# Refining a helical minibinder against YfcL

The starting design was a 69-residue minibinder that laid two helices against a largely helical surface of YfcL, an uncharacterized protein from Escherichia coli. All structures and binding outcomes described here were predicted by computer, not measured.

Target sequence: MIAEFESRILALIDGMVDHASDDELFASGYLRGHLTLAIAELESGDDHSAQAVHTTVSQSLEKAIGAGELSPRDQALVTDMWENLFQQASQQ

Starting binder sequence: SPEERALLRSQIAGHKAALKPNGDTLAKLKERRAAKGGKSEDLKRKIAALQAGMQPVVDSIEEPERQLQ

In silico complex, binder last:
Amino acid sequence: MIAEFESRILALIDGMVDHASDDELFASGYLRGHLTLAIAELESGDDHSAQAVHTTVSQSLEKAIGAGELSPRDQALVTDMWENLFQQASQQ
Amino acid sequence: SPEERALLRSQIAGHKAALKPNGDTLAKLKERRAAKGGKSEDLKRKIAALQAGMQPVVDSIEEPERQLQ
């Protein structure tokens, strides 16, 4: 369940690499790291739902944003891409 | 316990699988910045941010490996 969901998101990211803008290349790579950590965290716990993935990744991004890791423009890019990837992976 | 060790090995494998593609992405961003003469502040910020995001993944490999020996 959770591994298949991760795989779908990763396939979407991999599919954009050939034609990725600077924004897309950055945001997809940035999200890959957050997704990987979120999946590992969730595998250690009891909640393996798609909603738990969304919450955990989103909270991970908010923490990094609060630490000043991203410019305001890059914050929007990453947040928007995450939501789009999540919605696409959830439709399957 | 065997169960704990199996979980740690699975986590290590997952984190290592993420590092290679992110390293490739980092290299591509650096190439694009070099193609712009090293003058793109936007790419400089993106490179730094990606590197910062990769560090917790690196850390998540080292801790479990220490526990496994």

At one end of the site, binder Arg32 and Lys36 formed salt bridges with target Asp22, while binder Lys46 paired with target Asp23 and Asp74. Nearby, binder Leu29 rested against target Leu25 and Phe26. Farther along, the binder's first helix reached target Arg32 and Thr36, and its second reached target Leu37. Each step was compared with the reference, the best design up to that point.

## Step 1: K46Y + A52S

K46Y + A52S was predicted to weaken binding and was discarded. On the second helix, binder Tyr46 hydrogen-bonded to target Asp23 and Arg73 but could not replace lysine's salt bridges. Binder Ser52 largely lost touch with target Glu69. Either change could have contributed.

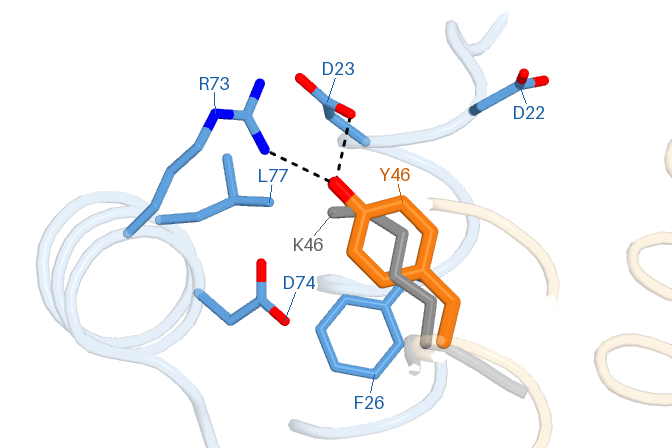
K46Y near target Asp23, Phe26, Arg73 and Asp74, with the old side chain in gray, the new in orange and target residues in blue. Dashes in these pictures mark polar contacts in a single prediction; the description keeps to bonds found in a majority of the models.

## Step 2: K46F + L50I

With K46F + L50I, predicted affinity decreased, so the reference stood. Binder Phe46 reached target Leu77, and binder Ile50 added contacts with target Phe26 and Tyr30. The salt bridges to target Asp23 and Asp74 disappeared again, suggesting that extra nonpolar contact was a poor substitute for positive charge.

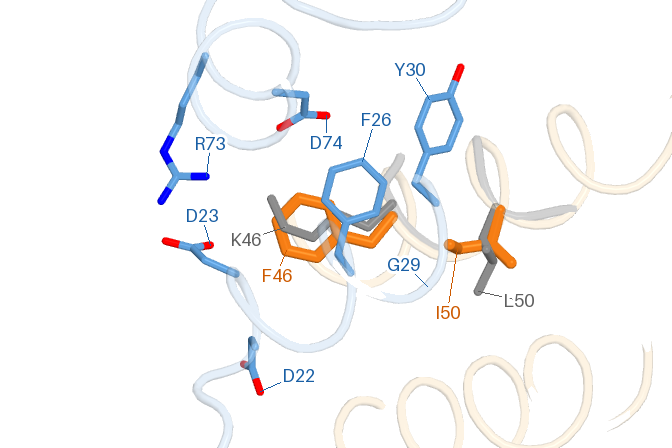
K46F + L50I beside target Asp23, Phe26, Tyr30 and Asp74.

## Step 3: N22D + R32Q + A49V

N22D + R32Q + A49V made the modelled interface deteriorate and was dropped. Binder Asp22 gained a salt bridge to target Arg32, and binder Val49 reached target Tyr30. However, binder Gln32 offered target Asp22 a hydrogen bond in place of a salt bridge, and lost arginine's contacts with target Ala20 and Leu25.

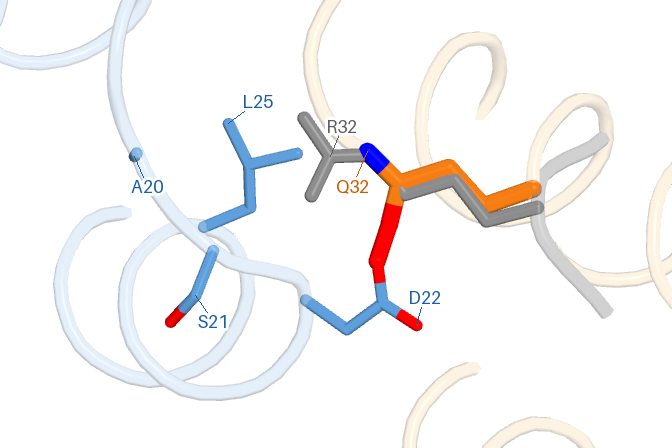
Binder R32Q beside target Ala20, Ser21, Asp22 and Leu25.

## Step 4: G14E + T25L + R32L

After G14E + T25L + R32L, predicted affinity decreased sharply, and none was kept. Binder Leu32 could form neither the salt bridge to target Asp22 nor the hydrogen bond to the backbone of target Ala20. Binder Glu14 brought negative charge close to target Glu43, probably adding repulsion. Binder position 25 kept its packing partner.

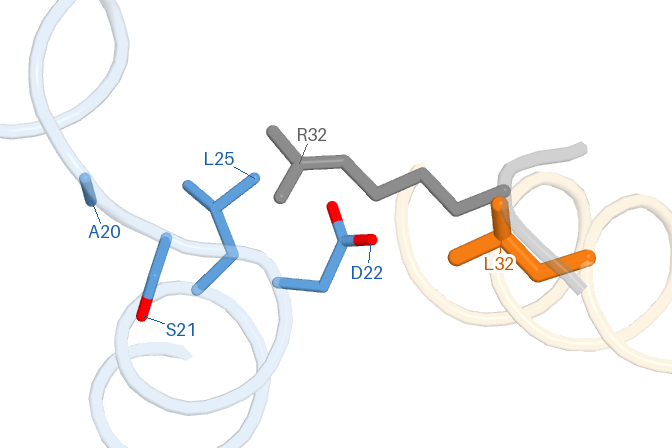
Binder R32L with target Ala20, Ser21, Asp22 and Leu25.

## Step 5: N22D + R32K

N22D + R32K left predicted affinity about the same, and the reference remained. Binder Asp22 paired with target Arg32. Binder Lys32 lost the backbone hydrogen bond but preserved the salt bridge to target Asp22 and the contact with target Leu25, apparently doing much of arginine's job.

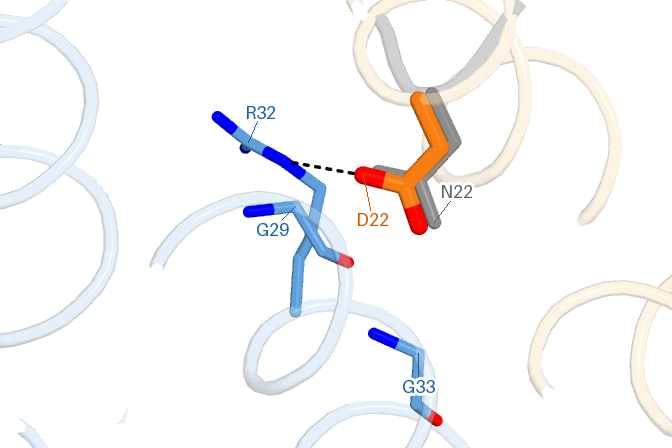
Binder N22D near target Gly29, Arg32 and Gly33.

## Step 6: N22D + R32Q

N22D + R32Q was predicted to weaken binding slightly and was set aside. It differed from step 5 only in having glutamine rather than lysine at binder position 32, which pointed to a benefit from positive charge there. Target Asp22 lost its salt bridges to both that position and binder Lys36. The larger decline in step 3 suggested that A49V had carried its own cost.

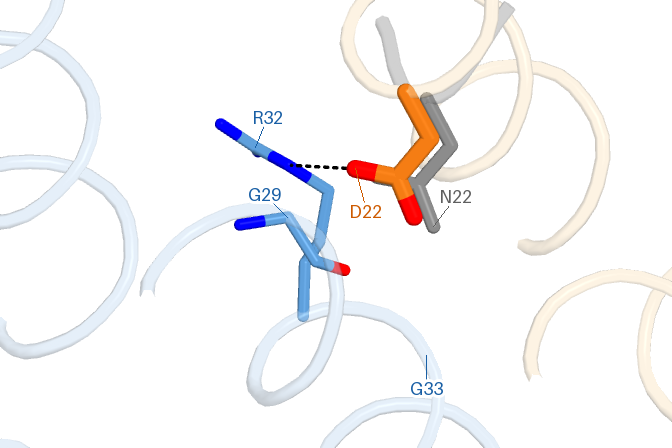
Binder N22D alongside target Gly29, Arg32 and Gly33.

## Step 7: Q11L + V57I

Q11L + V57I made little difference to predicted binding and was not retained. Binder Leu11 found no lasting partner, while binder Ile57 met target Gly33 and Leu37 just as the smaller valine had.

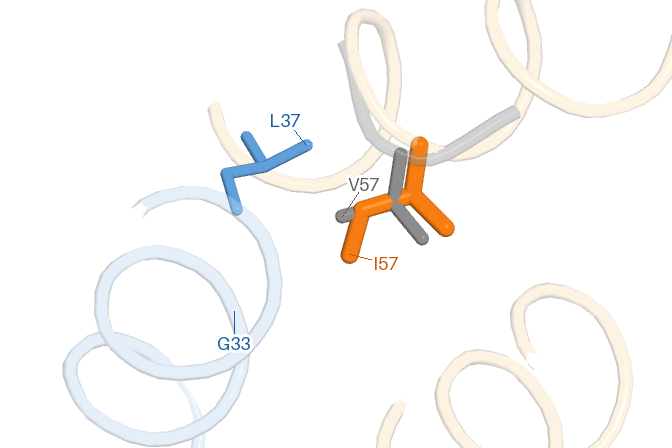
V57I against target Gly33 and Leu37.

## Step 8: N22D + P56A

With N22D + P56A, predicted affinity held roughly steady, leaving the starting design as the reference. Binder Asp22 again paired with target Arg32, whereas binder Ala56 only grazed target Leu37. In no combination had this added salt bridge brought a net predicted gain.

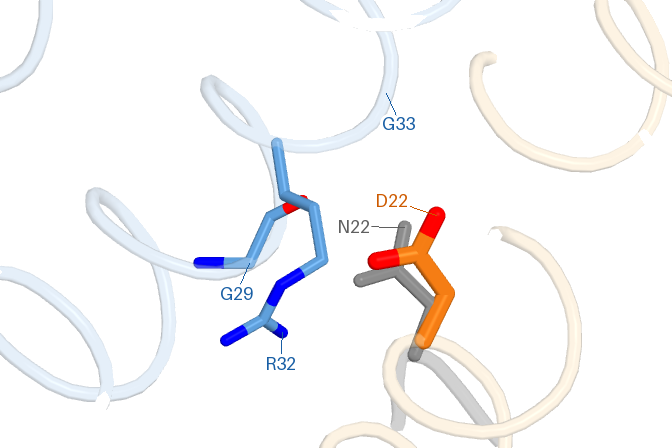
Binder N22D with target Gly29, Arg32 and Gly33.

## Step 9: H15F + P21L + G53A

H15F + P21L + G53A was predicted to strengthen binding greatly and became the reference. Where histidine had touched only target Thr36, binder Phe15 also covered target Leu37 and Ala40, a nonpolar patch suited to its ring. Binder Leu21 stayed against target Arg32, and binder Ala53 settled onto target Tyr30. Binder Leu7 and Gln11 also engaged target Glu43 and Ala40, respectively.

Replacing proline and glycine may have steadied both helices as well. Because the mutations arrived together, their contributions could not be separated.

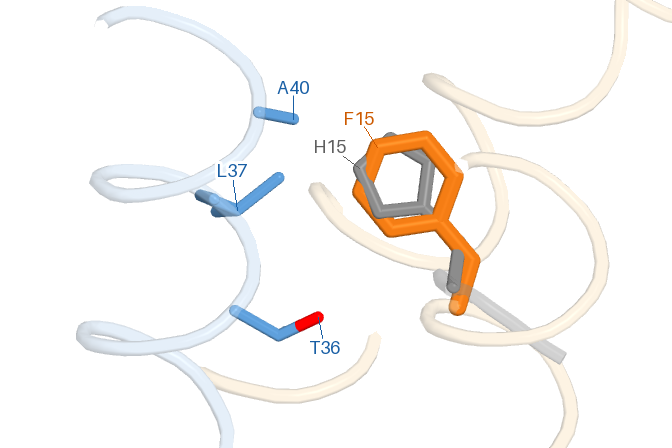
H15F beside target Thr36, Leu37 and Ala40.

## Step 10: T25V + A53Q + P56A

With T25V + A53Q + P56A, the modelled interface improved slightly, and all three were carried forward. The longer binder Gln53 spanned target Tyr30, Gly33 and His34 and hydrogen-bonded to that glycine's backbone, a plausible but unisolated source of the gain. Binder Val25 remained on target Leu25, while binder Ala56 gave up most contact with target Leu37.

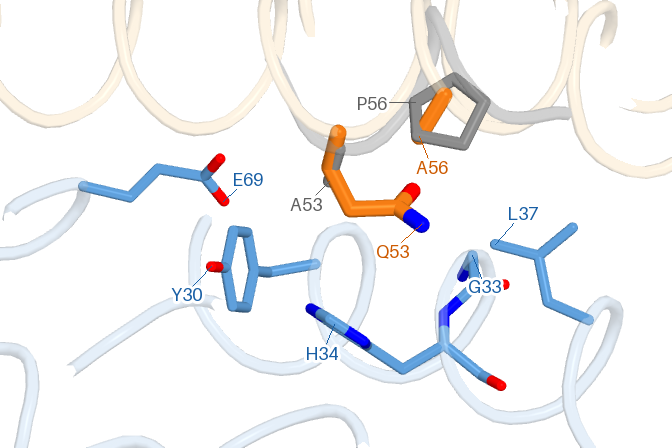
A53Q + P56A near target Tyr30, Gly33, His34 and Leu37.

## Step 11: E4R + L21I

E4R + L21I left predicted binding essentially unchanged and was not adopted. Binder position 4 had no stable contact with either charge, and binder Ile21 lay against target Arg32 as leucine had.

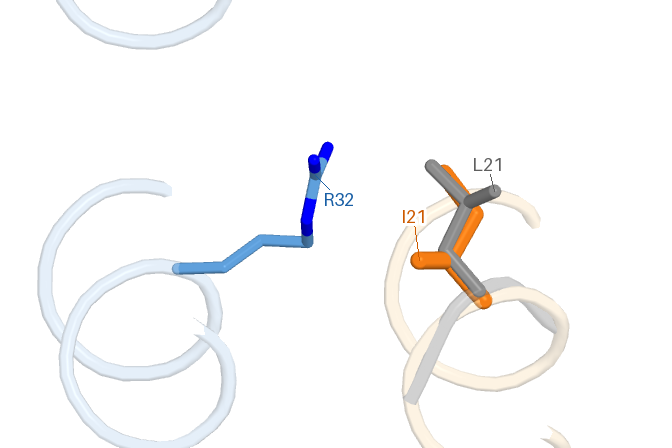
L21I next to target Arg32.

## Step 12: L29T + S60L

L29T + S60L caused a large decrease in predicted affinity and was rejected. Binder Thr29, shorter and more polar than leucine, lost target Phe26 and scarcely reached target Leu25. Binder Leu60 gained contacts with target Leu37 and Ala40, but binder Gln11 lost its hold on that alanine. The missing hydrophobic packing at position 29 was a likely cause, although disruption by Leu60 could not be excluded.

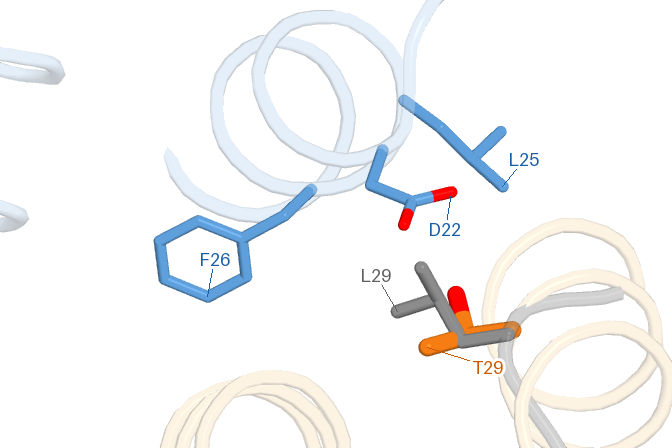
L29T near target Asp22, Leu25 and Phe26.

## Step 13: R33Y + V58T + S60A

After R33Y + V58T + S60A, predicted affinity was much as before, so the reference stood. All three binder positions were peripheral: 33 and 58 made no persistent contact, and 60 merely brushed target Leu37 before and after.

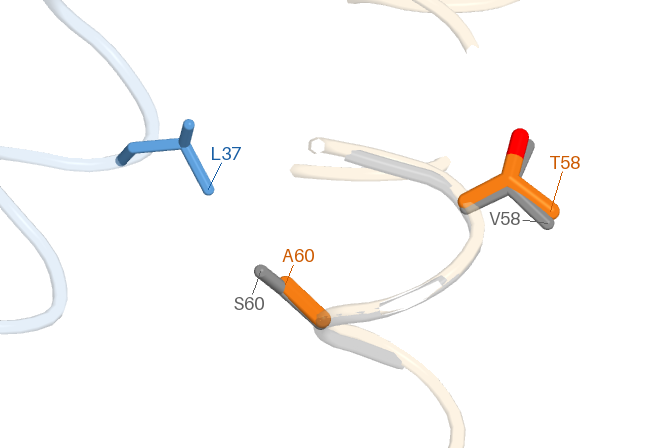
S60A + V58T shown with target Leu37.

## Step 14: L21I + P64H

L21I + P64H was predicted to strengthen binding slightly and gave a new reference. Binder Ile21 still met target Arg32, and binder His64, like the proline, had no regular partner. Elsewhere, binder Gln11 gained a hydrogen bond to target Glu43, while binder Asn22 lost one to target Arg32. These contacts did not clearly explain the gain.

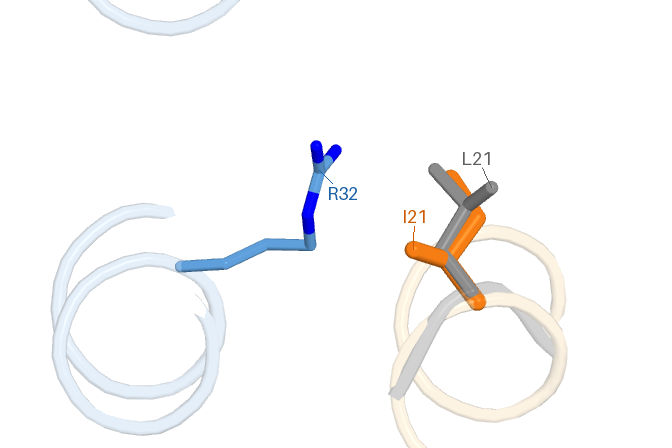
L21I alongside target Arg32.

## Step 15: F15Y + I21A + V58T

F15Y + I21A + V58T had no appreciable effect on predicted affinity and was not kept. Binder Tyr15 covered the same patch as phenylalanine, and even the small binder Ala21 reached target Arg32. Binder Thr58 remained outside the interface.

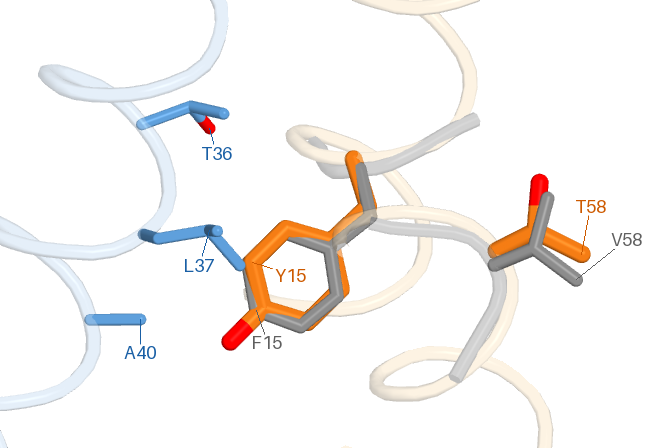
F15Y + V58T shown with target Thr36, Leu37 and Ala40.

## The final design and the target's preferences

The best design came from step 14 and was predicted to bind far more strongly than the start, with a confidently modelled interface. Its net mutations were H15F + P21I + T25V + G53Q + P56A + P64H.

Final binder sequence: SPEERALLRSQIAGFKAALKINGDVLAKLKERRAAKGGKSEDLKRKIAALQAQMQAVVDSIEEHERQLQ

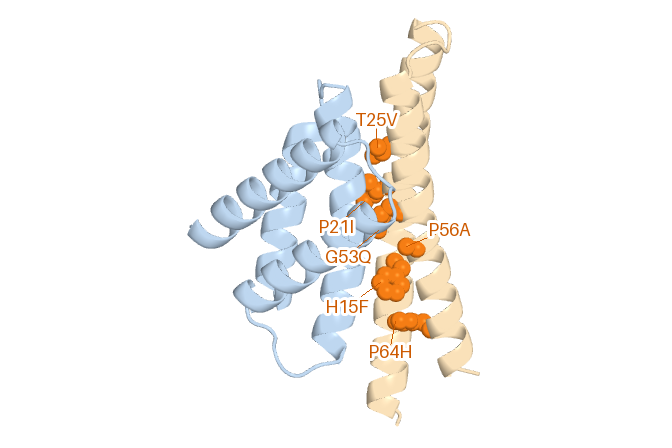
The final complex, with the target in pale blue, the binder in pale orange and side chains that differ from the start as orange spheres.

The predictions favored positive charge facing target Asp22, Asp23 and Asp74, supplied by arginine or lysine at binder position 32 and lysine at 46, alongside the unvaried Lys36. They also favored two nonpolar anchors: binder Leu29 on target Leu25 and Phe26, and phenylalanine or tyrosine at binder position 15 over target Thr36, Leu37 and Ala40. Between these, the better models placed binder Gln53 against target Tyr30, Gly33 and His34, and had an aliphatic residue instead of proline at binder position 21.

The predictions disfavored combinations that removed the charge at binder position 32 or 46, put a small polar residue at 29, or brought an acid close to target Glu43. Since every step combined mutations, these preferences remained inferences.